Reshaping a minibinder's interface, swap by swap

The target was 2-amino-4-hydroxy-6-hydroxymethyldihydropteridine pyrophosphokinase from Bacteroidales.

Target sequence: MYVYFSLGTNLGDKEHNLRLAVRKIEERVGKVISLSAFYTTAPWGFSSEHTFLNAAACVETLLPPLSVLHFTQEIEREMGRTHKSVGRVYSDRVIDIDLLLYGDQVLDTPELKLPHPLMHERRFVLEPLVEIAPDLVHPVLKKKMLELL

Starting minibinder, 94 residues: QDLKFEGPEEEREYKRRLARVLRELAEALEAGDEDQAEILMFRLFYIAKASETAKRLIFEVAEANPELRHLIPFLQRVFARYEAEYERRFGRSR

Structure prediction before any mutation:
Amino acid sequence: MYVYFSLGTNLGDKEHNLRLAVRKIEERVGKVISLSAFYTTAPWGFSSEHTFLNAAACVETLLPPLSVLHFTQEIEREMGRTHKSVGRVYSDRVIDIDLLLYGDQVLDTPELKLPHPLMHERRFVLEPLVEIAPDLVHPVLKKKMLELL
Amino acid sequence: QDLKFEGPEEEREYKRRLARVLRELAEALEAGDEDQAEILMFRLFYIAKASETAKRLIFEVAEANPELRHLIPFLQRVFARYEAEYERRFGRSR
């Protein structure tokens, strides 16, 4: 089954963070079929000093969707655990891993919503995704990724 | 959260994909490609951790293919070691 992820980071060595997350995904989720270039995005307005590095990945998995979600959450926690964990709640994550699509499955549960409910509204998701999968069809909107960008 | 197959053809396809992963592991070990072997050993471990059906099928596929049969005792040791490491990572003692 092909699954698609959005990866994002705004802390530390951003390129290293993305590559480390991809390595952990390869270990726990499945073979990386394609990985987009790394896109720099700068937020408007409130915090122009915060830049993100974003990418999209396609992974071939033998895992069911909920296991994919749980292992990506595990990766996020592991990478974030190098920050202050004593006496404070983590304020930022070193990596965000969002599950966008799991084949053509449509799920709407408290734990997991597929397709990701906001993916079609986010240029930082769509731009890298269109690079690796322009003709991929959104199973609810019935449009190609290229048409959503 | 265990795997369920819609029919025998889906299960056969799943086994073919498992066989591909096992063959890639055997090739990486033979070539001394330690990074690739580690990735594939972890991948098989996490598949087995996610699904008892998948765990059974990993060993069934390895047994059914003479060129992969030697991986069985190796994978049993690797899975035991990785399970112990997994418990240490998530059972913080500080």
């Amino acid at each position: 089954m092909y699954v698609y992820f959005s990866l994002g980071t705004n802390l530390g060595d951003k390129e290293h963070n993305l590559r480390l997350a991809v390595r952990k995904i390869e270990e726990r989720v499945g073979k990386v079929i394609s990985l987009s270039a790394f896109y720099t995005t700068a937020p408007w307005g409130f915090s122009s000093e915060h830049t993100f590095l974003n990418a999209a990945a396609c992974v071939e998995t033998l895992l069911p969707p909920l296991s994919v979600l749980h292992f990506t959450q595990e990766i996020e926690r592991e990478m974030g655990r190098t920050h202050k964990s004593v006496g404070r709640v983590y304020s930022d994550r070193v990596i965000d891993i969002d599950l966008l699509l799991y084949g053509d499955q449509v799920l709407d549960t408290p734990e997991l919503k597929l397709p990701h409910p906001l993916m079609h509204e986010r240029r930082f998701v769509l731009e890298p995704l269109v690079e690796i999968a322009p003709d991929l069809v959104h199973p609810v909107l019935k449009k190609k990724m290229l048409e959503l960008l | 959260q265990d795997l369920k197959f819609e029919g025998p053809e889906e299960e056969r396809e799943y086994k073919r994909r498992l066989a591909r992963v096992l063959r890639e592991l055997a090739e990486a070990l033979e070539a001394g490609d330690e990074d690739q072997a580690e990735i594939l050993m972890f991948r098989l471990f996490y598949i087995a951790k996610a699904s008892e059906t998948a765990k059974r099928l990993i060993f069934e596929v390895a047994e059914a293919n003479p060129e992969l049969r030697h991986l069985i005792p190796f994978l049993q040791r690797v899975f035991a070691r990785y399970e112990a490491e997994y418990e240490r990572r998530f059972g913080r003692s500080r």

All structures and binding outcomes here were computed from models of the complex, and none was measured.

Round 1 tried F42H in the binder's second helix, where phenylalanine rested against target E27. Predicted affinity was much higher, and this became the working design. Histidine kept that contact, while binder D35 gained a salt bridge to target R23. A smaller, polar ring probably suited the acidic neighbor better than a hydrophobic one.

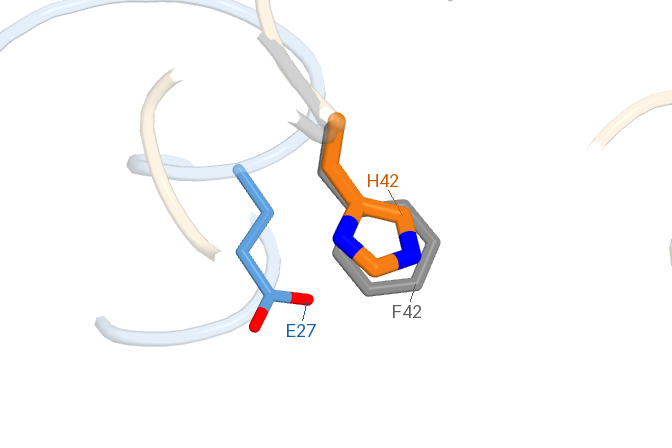
F42H beside target E27, with the old side chain in gray, the new one in orange and target residues in blue. Only one of the repeated predictions is pictured each time, with dashes for its possible hydrogen bonds; only those that persist from model to model count as bonds in the text.

Round 2 combined I39G/Y86Q. Binder I39, in helix 2, lay against target R23, E26 and E27, while Y86, in helix 4, touched and hydrogen-bonded to target E74. The calculation strongly disfavored the pair and gave no reliable binding pose. Glycine removes packing surface and tends to loosen helices, and glutamine lacks tyrosine's ring, so either could have been responsible.

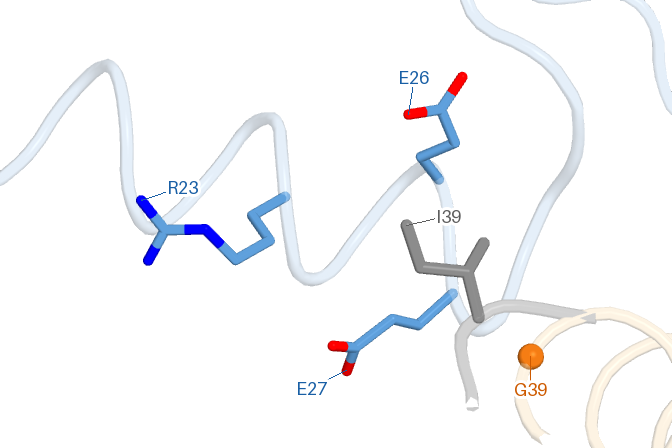
I39G with target R23, E26 and E27.

In round 3, V21W replaced a helix 1 valine that only grazed target L62. The swap was computed to be highly unfavorable, and the binder could not be placed with confidence. Tryptophan may have been too bulky for the available space.

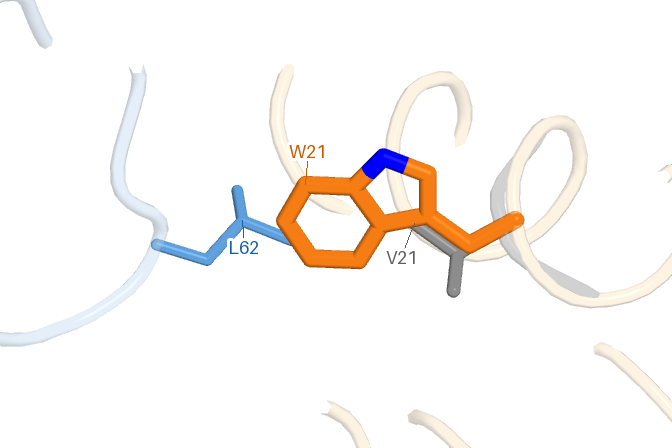
V21W near target L62, overlaid on the earlier design's pose.

Round 4 made R92K in helix 4, where arginine had no lasting contact with the target. Predicted affinity was lower. Lysine had no lasting contact either, so the interface offered no explanation.

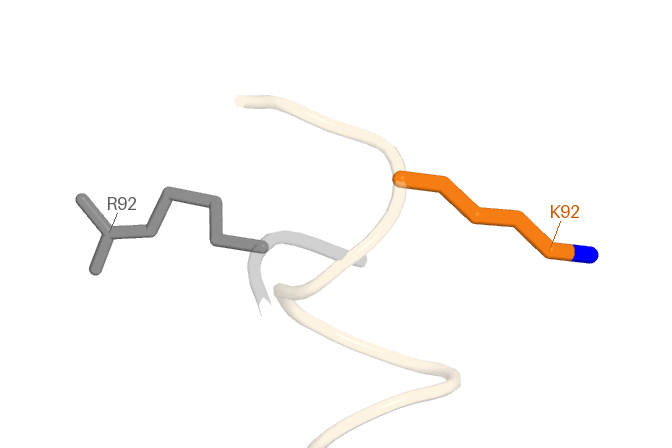
R92K, with the old binder overlaid on the new pose and no target residue close enough to draw.

Round 5 tested R89F, also in helix 4. The arginine formed a salt bridge with target E78 but sat near the positive charge of target R28. Predicted affinity was about the same, and the swap was not kept. Phenylalanine leaned on target E78 and R81, binder S93 gained a hydrogen bond to that R81, and binder Y46 lost its bond to target E74. The gains and losses may have canceled.

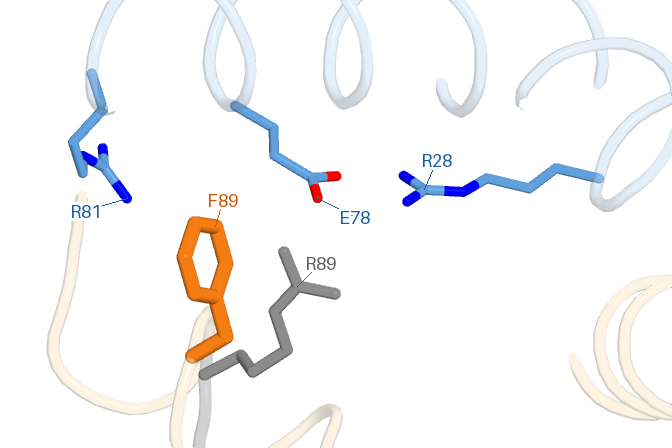
R89F among target R28, E78 and R81.

Round 6 tried I39F, changing the isoleucine that lay across target R23, E26 and E27. This was expected to reduce affinity sharply. The ring still touched both glutamates but no longer R23. Binder D35 lost its salt bridge to that arginine, and binder R43 lost its backbone hydrogen bond with target E27 and its contact with target G30. The larger side chain seemingly disturbed how helix 2 was seated.

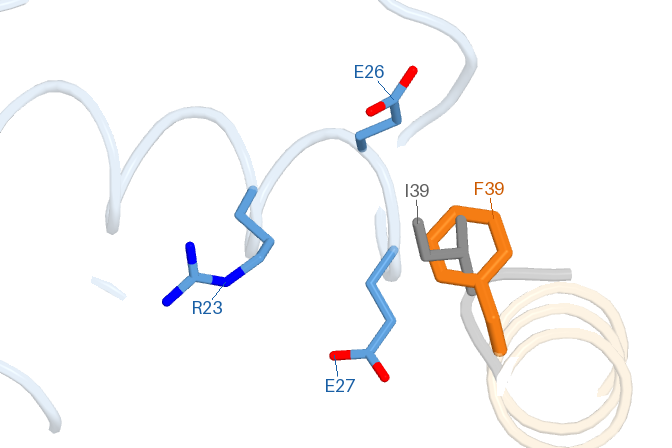
I39F with target R23, E26 and E27.

Round 7 paired Y14F/R43Y. Binder Y14, in helix 1, rested on target L62 and hydrogen-bonded to its backbone. Binder R43, in helix 2, hydrogen-bonded to the target backbone at E26 and E27 and lay along G30 and K31. Predicted affinity was far lower, with no dependable pose. Y14F removed a bonding hydroxyl, and a rigid ring at 43 may have been unable to follow arginine's path along the target.

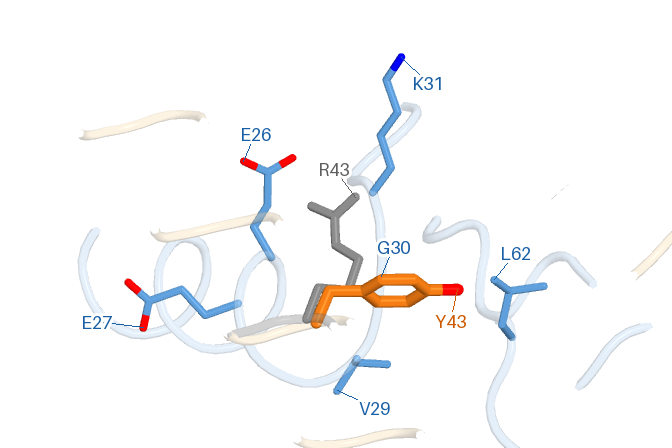
R43Y overlaid on the earlier design's pose, near target E26, E27, G30 and K31.

Round 8 applied Y14T/R43D to the same binder residues, the tyrosine on target L62 and the arginine spanning target E26 to K31. This pair was strongly disfavored by the calculation, which found no convincing placement. Both replacements were probably too short to preserve the contacts, and aspartate would have brought negative charge toward target E26 and E27.

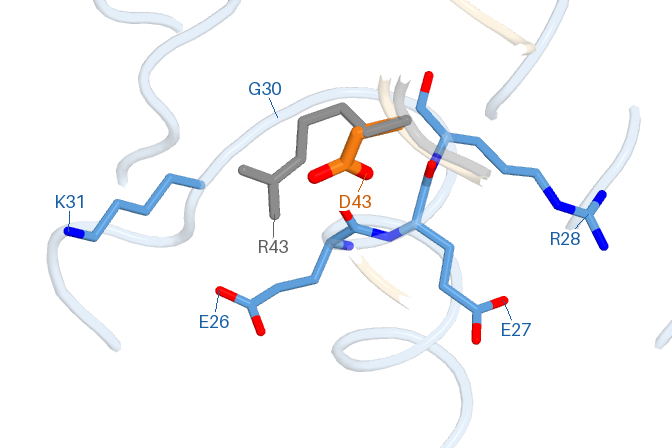
R43D overlaid on the earlier design's pose, near target E26, E27, R28, G30 and K31.

In round 9, R89K changed the arginine that paired with target E78 near target R28. The swap was computed to be roughly neutral and was set aside. Lysine touched E78 and kept both the salt bridge and the like-charged neighbor, which probably explained the similar result. Binder Y46 again lost its hydrogen bond to target E74, suggesting that this bond was not essential.

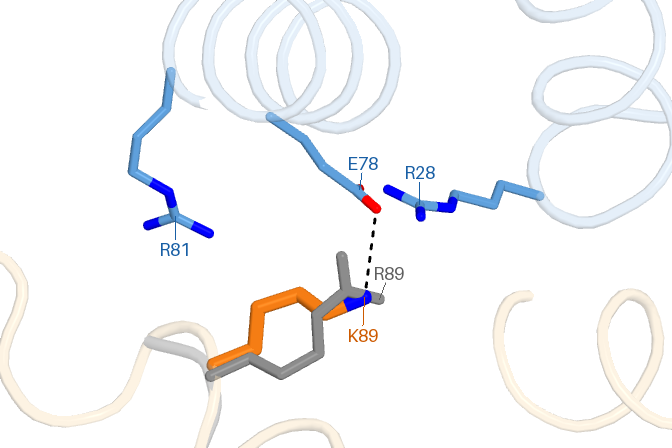
R89K among target R28, E78 and R81.

Round 10 brought L3I/E38D. Binder L3, in the opening loop, touched target P64, while E38, in helix 2, had no consistent partner in the working design. The pair was computed to be favorable, and both swaps joined F42H. Isoleucine stayed on P64, and aspartate formed a salt bridge with target R23 despite lying near acidic target E27. That bridge was a plausible source of the gain, although neither swap was tested alone.

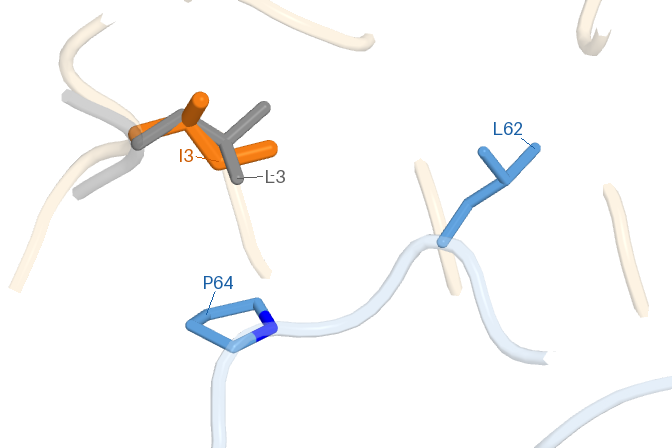
L3I beside target L62 and P64.

Round 11 tested Y14F/R20K in helix 1. The tyrosine met target L62 through packing and a hydrogen bond, while the arginine only brushed target E60. Predicted affinity hardly moved, and the working design stayed as it was. Phenylalanine kept the packing without the bond, and lysine made no stable contact. The hydroxyl therefore looked dispensable, pointing to R43Y as the likelier problem in round 7.

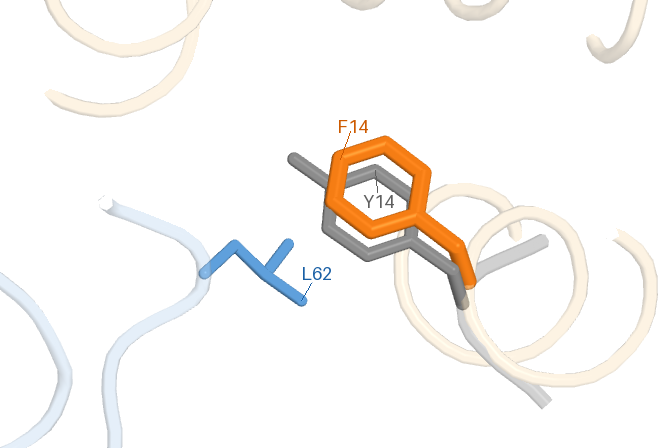
Y14F beside target L62.

Round 12 made Y46W/A50L in helix 2. Binder Y46 lay against target R28 and F71, and binder A50 met the same F71. The calculation disfavored the pair heavily and produced no trustworthy pose. Enlarging two side chains that shared one target ring may have overcrowded the patch.

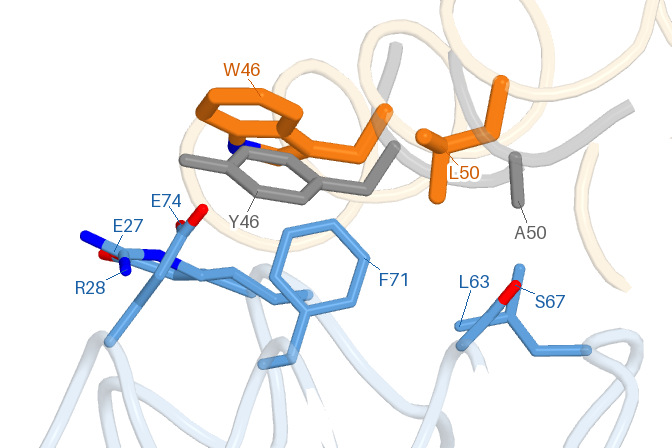
Y46W/A50L with target R28, S67, F71, E74 and their neighbors.

Round 13 tried R20N/Y46L, replacing the arginine that brushed target E60 and the tyrosine on target R28 and F71. Predicted affinity was much lower. Leucine retained both partners, while asparagine had none. Binder R17 shifted its packing from target L62 to E60, binder A50 reached target P64, and binder D38 lost its bridge to target R23 along with its proximity to E27. A leucine in place of the broad ring may have reseated the binder, though R20N could also have contributed.

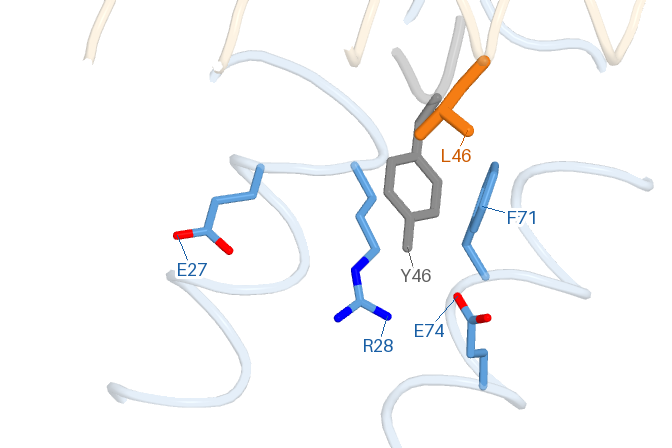
Y46L with target E27, R28, F71 and E74.

In round 14, I39R replaced the isoleucine on target R23, E26 and E27. The swap was computed to be very unfavorable and left the pose uncertain. Arginine might have complemented the glutamates, but it would also have approached R23. Together with the glycine and phenylalanine variants, this suggested that fit mattered more here than an added charge.

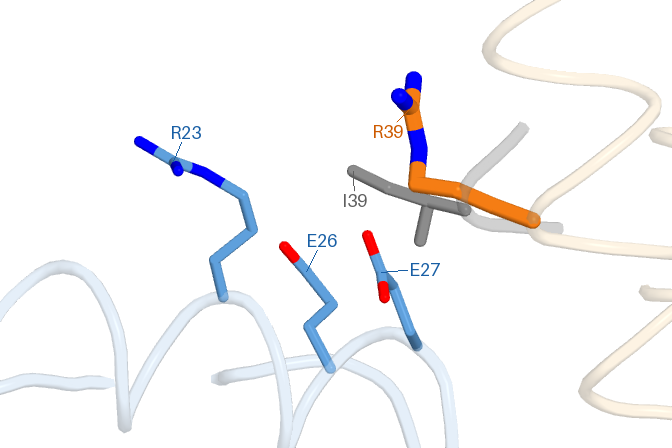
I39R with target R23, E26 and E27.

Round 15 combined R17A/R89L. Binder R17, in helix 1, formed a salt bridge with target E60 and touched L62, while binder R89 bridged to target E78 near R28. The pair was expected to enhance affinity and was kept. Alanine still touched target L62, leucine made a backbone hydrogen bond to target R81, and binder R43 added packing against target E26. Less charge repulsion and closer seating may have outweighed the lost salt bridges, but the two swaps' effects could not be separated.

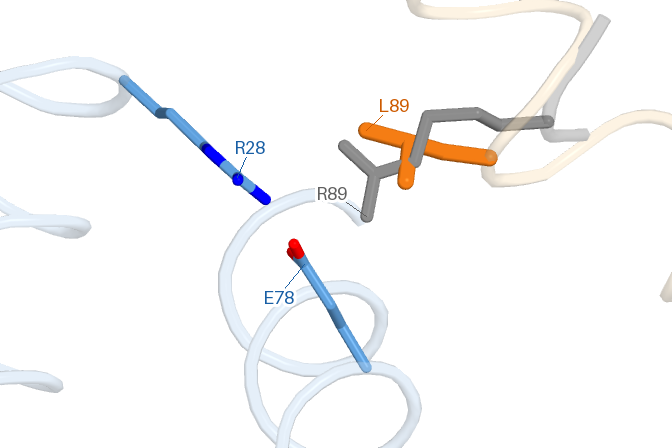
R89L near target R28 and E78.

The best design overall carried L3I/R17A/E38D/F42H/R89L. Its interface was modeled with confidence, and its predicted affinity was far higher than that of the starting minibinder.

Final sequence: QDIKFEGPEEEREYKRALARVLRELAEALEAGDEDQADILMHRLFYIAKASETAKRLIFEVAEANPELRHLIPFLQRVFARYEAEYERLFGRSR

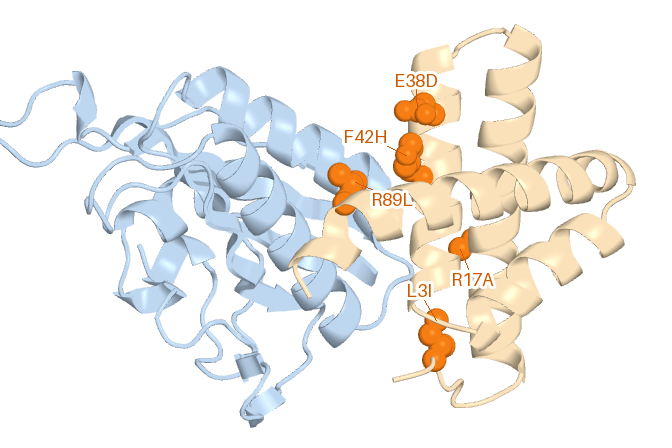
The final complex, with the target in pale blue, the binder in pale orange and side chains changed from the start as orange spheres.

The predictions favored a binder whose second helix fitted closely along target R23 to K31. That meant histidine at binder position 42, the one gain traced to a single swap, a medium-sized hydrophobic isoleucine at 39, and arginine at 43 to engage the target backbone. Aspartates at 35 and 38 paired with target R23. Binder Y46 and the small A50 covered target F71, while binder Y14, A17, L18 and I47 gathered around target L62, with the ring at 14 apparently sufficient without its hydroxyl. In helix 4, binder Y86 and F90 supplied aromatic contacts around target E74 and E78, and position 89 did not need a charge.

The calculations argued against extra bulk at binder positions 21 and 39, and against the paired swaps that replaced R43 or Y46 or removed I39 and Y86 together. Salt bridges from positions 17 and 89 appeared expendable, whereas the shape of helix 2 at 39, 43 and 46 seemed to leave little room for change.